Engineer: The target is a response regulator from a Chloroflexota bacterium: MTTLLYVEDHPPARLLMQAIIAELTDCELITAESGAAARALLTQHTPDLYIIDLDLPDTDGLALAAALTQTHAAPVILVSAYAEAIQTDQFTHSDYVYLAKPLDPDDVAAAVRRALARH

The starting minibinder is: MSEEDRAFETMISRLLRSILRKKREKGKRPTIEEVAEELREMLKKEGEKEGEEEDFELVKRQIEETLRILQ

Structure prediction before any mutation:
Amino acid sequence: MTTLLYVEDHPPARLLMQAIIAELTDCELITAESGAAARALLTQHTPDLYIIDLDLPDTDGLALAAALTQTHAAPVILVSAYAEAIQTDQFTHSDYVYLAKPLDPDDVAAAVRRALARH
Amino acid sequence: MSEEDRAFETMISRLLRSILRKKREKGKRPTIEEVAEELREMLKKEGEKEGEEEDFELVKRQIEETLRILQ
């Protein structure tokens, strides 16, 4: 059973990601509305992959990725409306996958499969 | 229509087409309306589970508008 953790503060976006993962992958998705909620979920879950929105209300998405992976190591997919900014030096992490909004469900599914295959 | 609504409509349109394509690859012949209804039912169930029924109604309306445009 492959479990993904998606951290996103907008409920409609969380619902849509549930549909993307359910329809286009064999994975299960758990969601968190904030960095704090995501950290709390790690006390009860060990996700195989993180999908993190960089524009969270309570924390920096990159800082959250570091904190979550330090607790439970797993691949990270980052989501941002600012794809050009992601390619700057301060966002360049060779191990992270970056996806730009608006998301393409096929790109999401492919990124998930690729990241899990490398793990 | 706001930029956020346009982004959501784009994602929904892409998702409906992706689901339709995947089902056709498996030999099924659903209409896009049938795919949209199945998607709405899944999202309704998820919204009820999370206590997000109001947010599901917003997504439902966007699915309906997207379906109208695609036809």

Analyst: Structures and outcomes alike are computed, with nothing measured in a lab.

Engineer: Could the binder mutations p.Phe8Leu, p.Arg14Tyr, p.Leu15Pro and p.Leu43Tyr cost it some grip on the target?

Analyst: Yes, the predicted grip loosens greatly, and no reliable pose emerges. In the starting binder, Arg14 hydrogen-bonds to the backbone of target Pro102 and Leu103, while Leu15 rests against target Ile20 and Pro105. Tyrosine probably cannot reproduce those bonds, and proline may disrupt the first helix.

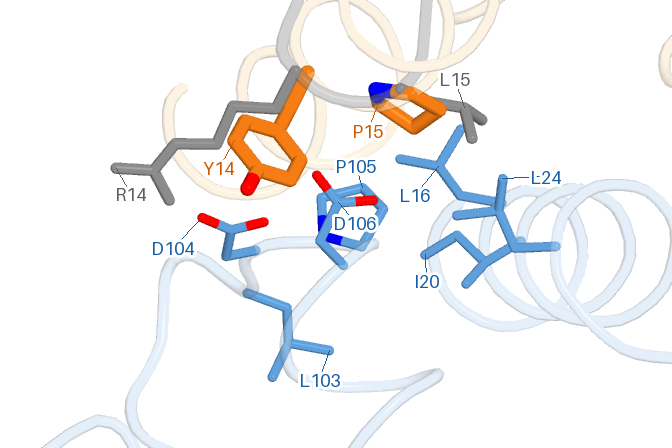
Overlay of p.Arg14Tyr and p.Leu15Pro near target Ile20, Leu103 and Pro105, with old side chains gray, new ones orange and target residues blue. Throughout, dashed lines are the polar contacts of just the one model drawn; only those that persist from model to model count as bonds in the text.

Engineer: Do p.Arg14Gly, p.Leu43His, p.Glu46Gln and p.Glu52Lys weaken or strengthen the association?

Analyst: They weaken it sharply in the prediction, leaving the placement uncertain. Glycine removes the binder's hydrogen-bonding side chain at 14. Binder Glu52 pairs with the target's own Arg14, which lysine would probably repel.

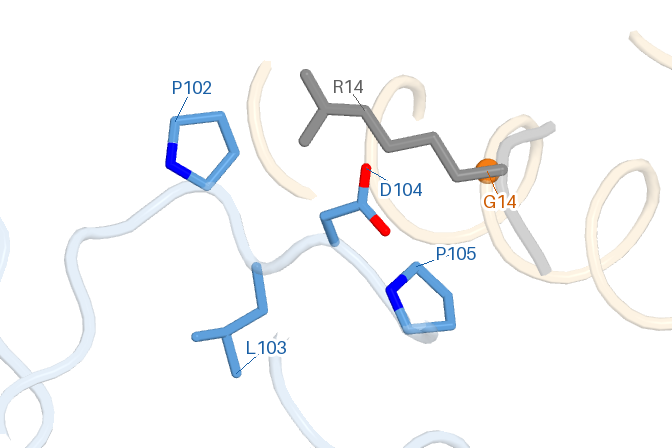
The p.Arg14Gly site beside target Pro102 through Pro105.

Engineer: How do p.Phe8Leu and p.Met42Lys affect the thermodynamic favourability of binding?

Analyst: Predicted favourability falls steeply. Binder Phe8 covers target Pro12, Ala13 and Leu16, and Met42 lies against target Ala19 and Glu23. The variant docks differently, with neither replacement keeping a stable contact, although lysine might seem a good partner for that glutamate.

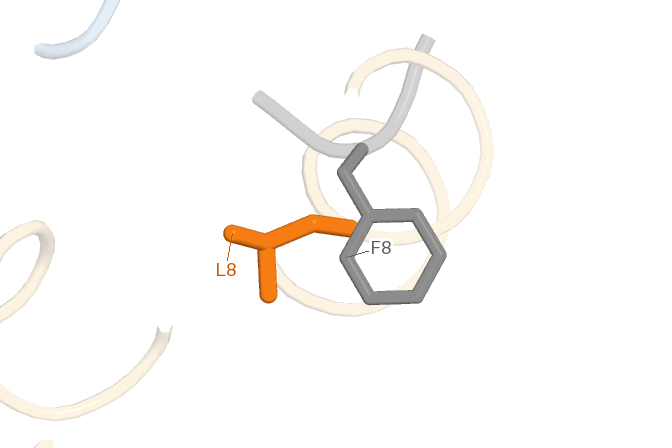
Overlay of p.Phe8Leu, with no target residue close enough to draw.

Engineer: Could p.Phe8Leu, p.Met11Glu, p.Ser18Ala and p.Glu46Arg loosen the grip?

Analyst: Yes, severely, by prediction, and no dependable pose remains. Binder Met11 nestles among target Leu16, Pro102 and Leu103, a greasy setting likely to penalise a charge. Alanine also cannot make binder Ser18's hydrogen bond to target Asp106.

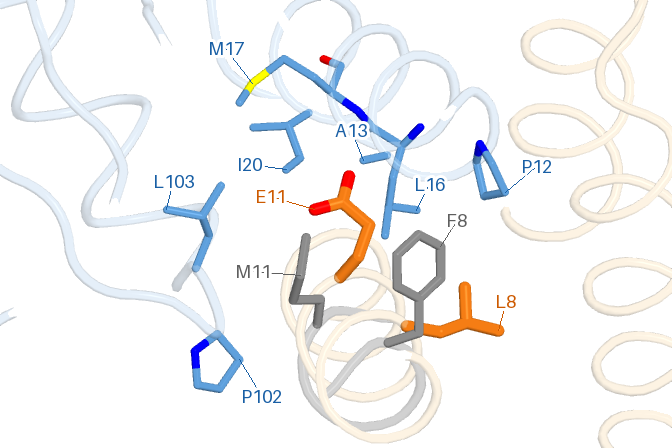
Overlay of p.Met11Glu and p.Phe8Leu near target Pro12, Leu16 and Leu103.

Engineer: Is the association weaker or stronger with p.Met11Arg, p.Arg14Val, p.Leu43Phe and p.Asp55Glu?

Analyst: It is modelled as much weaker, with no trustworthy pose. A positive charge at binder position 11 may suit that nonpolar patch no better than a negative one, but valine simultaneously removes the side-chain hydrogen bonds at 14.

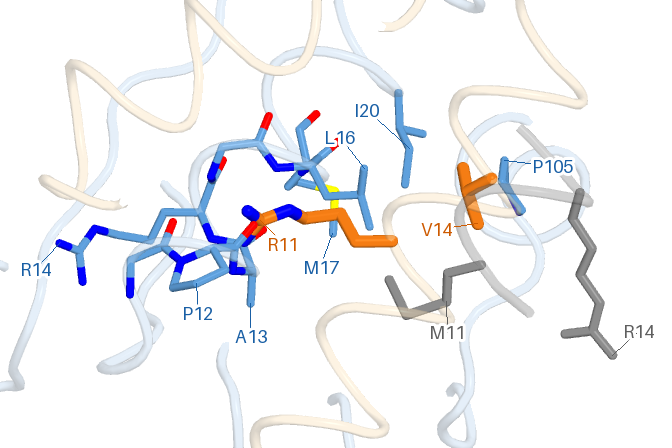
Overlay of p.Met11Arg and p.Arg14Val near target Leu16, Ile20 and Pro105.

Engineer: What happens to favourability with p.Met11Glu, p.Glu34Asp, p.Met42Arg and p.Leu43Ile?

Analyst: Computed favourability plunges, and the docking is unresolved. Both of these interface methionines become charged, plausibly spoiling nonpolar packing. Isoleucine may also disturb binder Leu43's fit against target Leu15, while Glu34 has no lasting contact to lose.

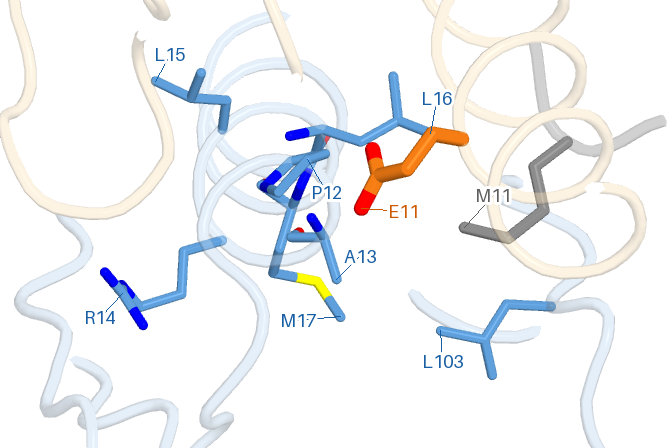
Overlay of p.Met11Glu near target Leu16 and Leu103.

Engineer: Might p.Phe8Leu, p.Met11Glu, p.Pro30Val and p.Leu43Val cost some grip?

Analyst: Yes, the predicted grip loosens. The binder adopts another pose, where its loop residue Val30 touches target Pro105 and hydrogen-bonds through its backbone to target Asp106. That apparently cannot compensate for positions 8, 11 and 43 losing their contacts.

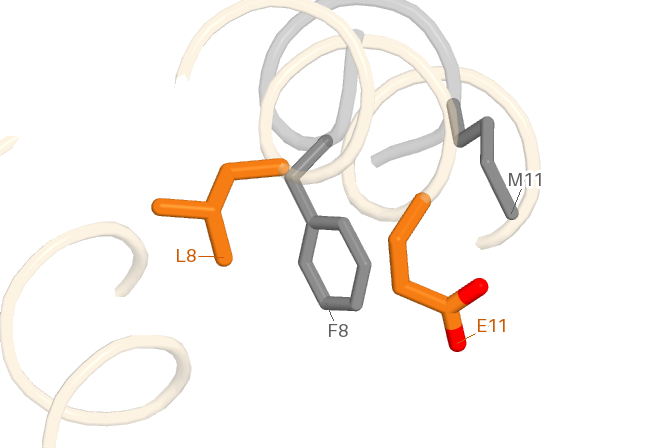
Overlay of p.Met11Glu and p.Phe8Leu, with no target residue within drawing range.

Engineer: Do p.Phe8Met and p.Arg17Lys weaken or strengthen the association?

Analyst: They strengthen it in the prediction, and this becomes the running best. Binder Met8 keeps target Pro12 and Leu16 but drops Ala13, and binder Glu52 leaves target Pro11. Position 17 has no persistent contact before or after. Flexible methionine may fit more comfortably, but the contacts don't explain the gain.

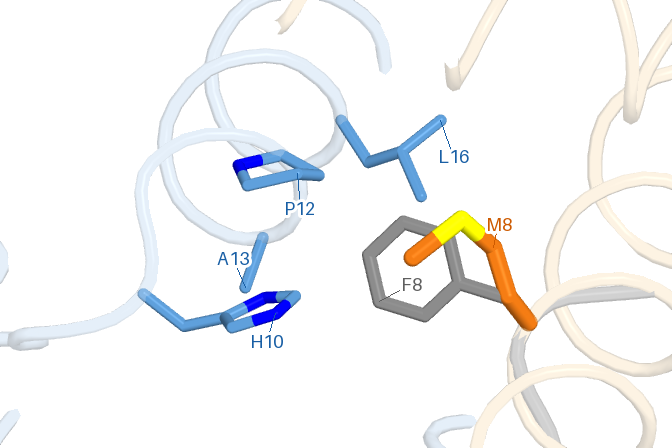
The p.Phe8Met site beside target His10, Pro12, Ala13 and Leu16.

Engineer: Building on that, how do p.Arg21His, p.Leu43Val, p.Glu52Val and p.Asp55Phe affect favourability?

Analyst: Predicted favourability drops greatly. Binder Val52 and Phe55 both reach target Leu15, but two salt bridges disappear: binder Arg21 with target Asp106, and binder Glu52 with target Arg14. Binder Glu46 also loses its hydrogen bond to target Gln18. The added nonpolar contact seems insufficient compensation.

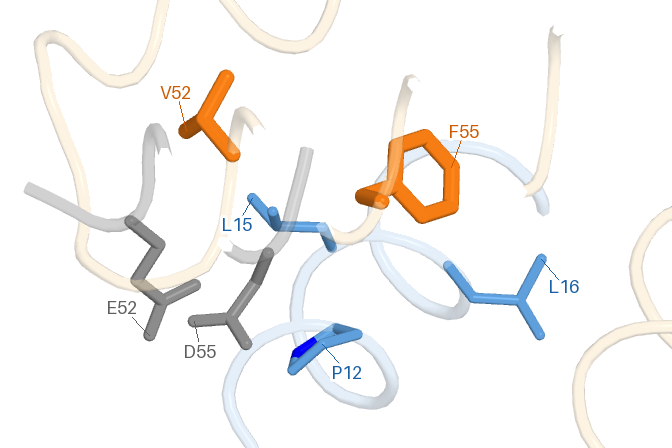
Overlay of p.Asp55Phe and p.Glu52Val near target Pro12, Leu15 and Leu16.

Engineer: Could p.Ala7Phe, p.Lys22Leu, p.Glu52Gln and p.Leu58Ile reduce the grip?

Analyst: Yes, the modelled grip is far looser, without a credible pose. Glutamine gives up the charge pairing with target Arg14. Binder Ala7 only grazes target Pro102, so phenylalanine might crowd it, and isoleucine may alter binder Leu58's fit against target Pro12.

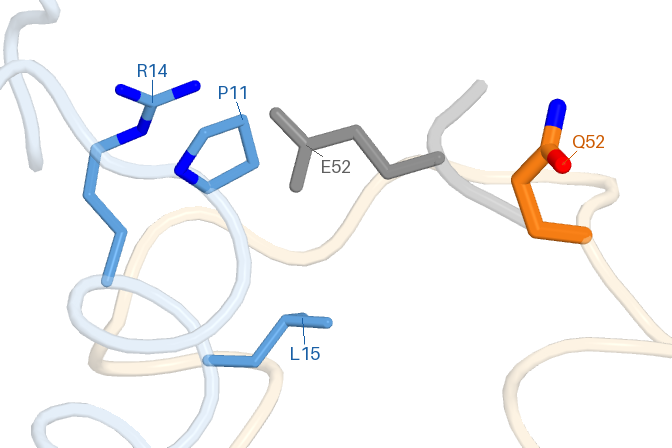
Overlay of p.Glu52Gln near target Pro11, Arg14 and Leu15.

Engineer: Do p.Glu4Ala, p.Met11Ala, p.Glu46Ala and p.Gly47Leu make the association weaker or stronger?

Analyst: Weaker, according to the prediction. Binder Ala11 retains target Leu103 but no longer reaches Leu16 or Pro102, suggesting that length matters here. Hydrogen bonds from binder positions 4 and 46 to target His10 and Gln18 vanish, as does Glu52's salt bridge. Binder Leu47 merely brushes target Leu15.

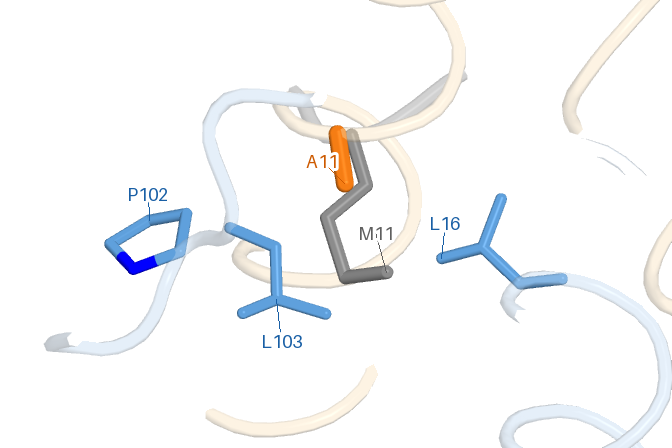
The p.Met11Ala site beside target Leu16, Pro102 and Leu103.

Engineer: How does favourability respond to p.Glu4Lys, p.Met42Phe, p.Glu46Ser and p.Glu52Leu?

Analyst: Predicted favourability rises, making this the running best. Binder Phe42 spreads over target Gln18, Ala19 and Ala22, leaving Glu23. Leu52 trades the salt bridge for packing against target Pro11 and Leu15. Lys4 rests on target His10 without the former hydrogen bond, and Ser46 only skims the target. Broader nonpolar coverage may outweigh the lost polar bonds, though no mutation can be credited alone.

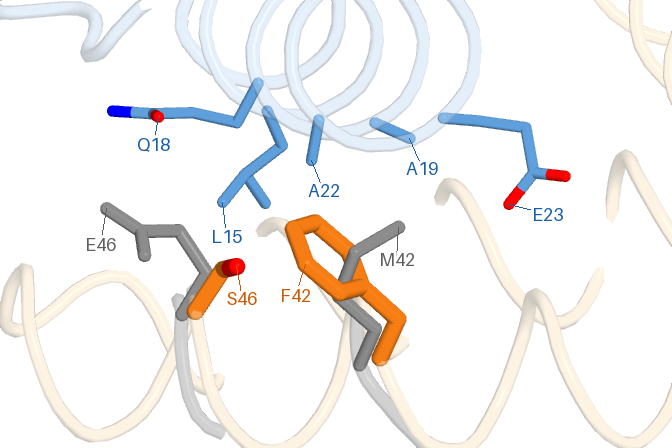
The p.Met42Phe and p.Glu46Ser sites beside target Leu15, Gln18, Ala19 and Ala22.

Engineer: From there, could p.Lys4Ser, p.Lys22Phe, p.Leu39Phe and p.Phe42Ile cost some grip?

Analyst: Yes, a great deal of predicted grip goes, and no convincing pose survives. Phenylalanine cannot supply binder Lys22's hydrogen bond to the backbone of target Glu23. Isoleucine removes the broad ring at 42, and a new ring at 39, beside target Ala19, apparently cannot substitute.

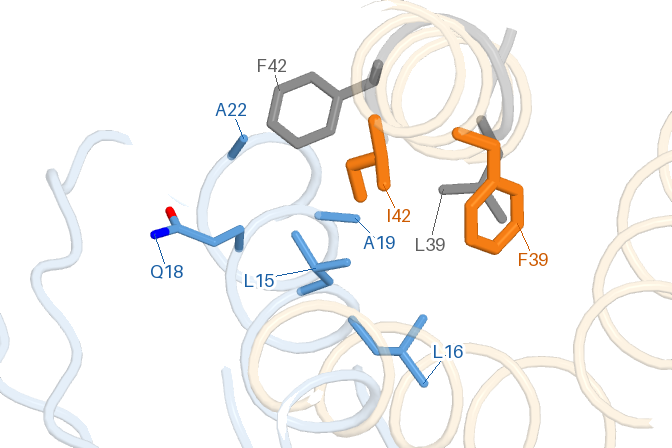
Overlay of p.Phe42Ile and p.Leu39Phe near target Gln18, Ala19 and Ala22.

Engineer: Do p.Glu3Arg, p.Ile12Lys, p.Phe42Ile and p.Gly47Thr weaken or strengthen the association?

Analyst: They weaken it markedly in the model. Binder Ile42 touches target Ala19 and Glu23, giving up Gln18 and Ala22. Lys12 still meets target Leu16, but brings a charge to a nonpolar neighbour. Either could hurt, and binder Ser18 and Asp55 also lose packing.

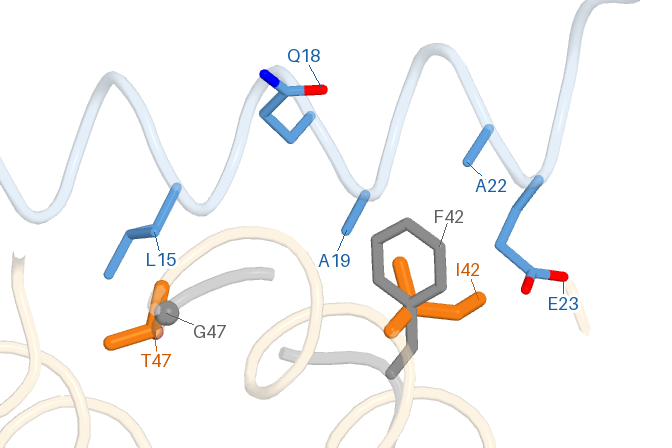
The p.Phe42Ile and p.Gly47Thr sites beside target Leu15, Ala19 and Glu23.

Engineer: How is favourability affected by p.Arg14Phe and p.Leu15Met?

Analyst: Computed favourability falls heavily. The binder shifts, putting Phe14 among target Ala19, Ile20, Glu23, Leu24 and Pro105, while Met15 touches only target Ala19. Arginine's bonds to the target loop backbone are gone, suggesting that they help fix the pose.

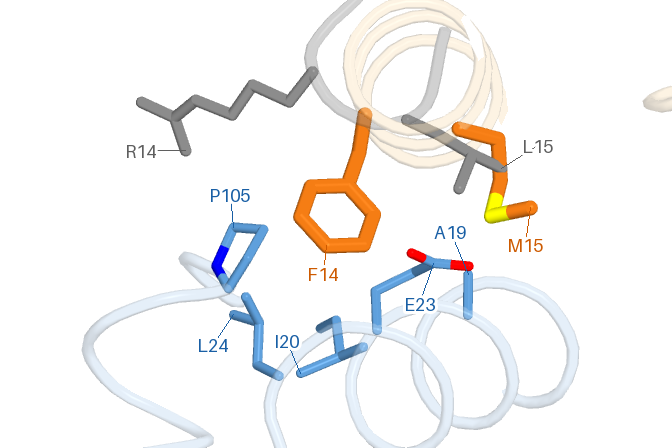
Overlay of p.Arg14Phe and p.Leu15Met near target Ala19, Ile20 and Pro105.

Engineer: Could p.Leu15Ala, p.Ser18Ala, p.Arg21Pro and p.Lys22Tyr loosen the grip?

Analyst: Yes, drastically, by prediction, with no settled pose. Binder positions 18 and 21 both lose the groups that engage target Asp106. Alanine at 15 offers less to target Ile20 and Pro105, and proline may break the helix.

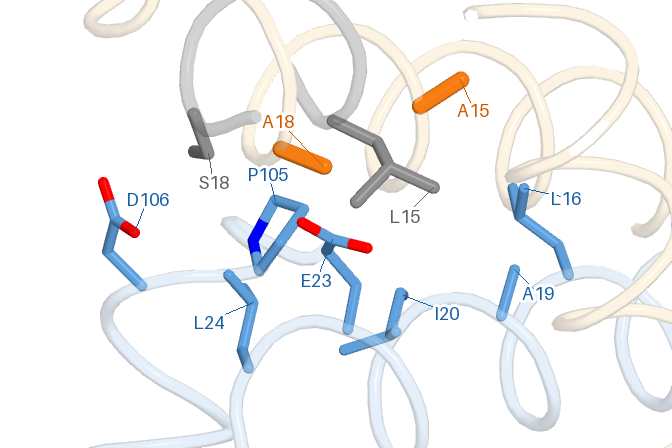
Overlay of p.Leu15Ala and p.Ser18Ala near target Ile20, Pro105 and Asp106.

Engineer: Do p.Phe42Met and p.Leu52Arg weaken or strengthen the association?

Analyst: The predicted association is far weaker. Binder Met42 returns to target Ala19 and Glu23, while Arg52 abandons target Pro11 and Leu15 and approaches the like charge of target Arg14. Methionine serves in earlier running bests, so repulsion is a plausible contributor.

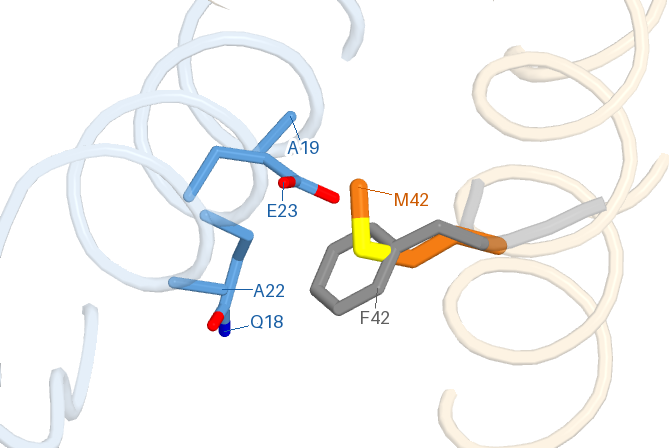
The p.Phe42Met site beside target Gln18, Ala19, Ala22 and Glu23.

Engineer: Which design is best overall?

Analyst: The round 12 design, predicted to bind far better than the start, with a confidently modelled interface. It carries p.Glu4Lys, p.Phe8Met, p.Arg17Lys, p.Met42Phe, p.Glu46Ser and p.Glu52Leu: MSEKDRAMETMISRLLKSILRKKREKGKRPTIEEVAEELREFLKKSGEKEGLEEDFELVKRQIEETLRILQ

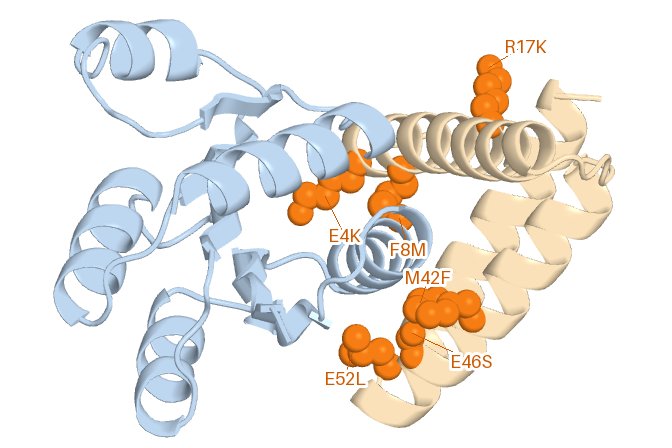
The whole final complex, with the target pale blue, the binder pale orange and changed side chains as orange spheres.

Engineer: What does this target want from a binder?

Analyst: Mutations come in groups, so individual preferences are inferences. The predictions favor nonpolar side chains at binder positions 8, 11, 12 and 15, covering target Pro12, Leu16, Ile20 and the loop around Leu103. They also favor a broad ring at 42 over target Ala19 and Ala22, with leucines at 43 and 52 against target Leu15.

The favored polar anchors are binder Arg14 on the backbone of target Pro102 and Leu103, Ser18 and Arg21 on target Asp106, and Lys22 on the backbone of target Glu23. The predictions disfavor losing those anchors, prolines in the first helix, charges at binder positions 11, 12 or 42, and a positive residue at 52 beside target Arg14.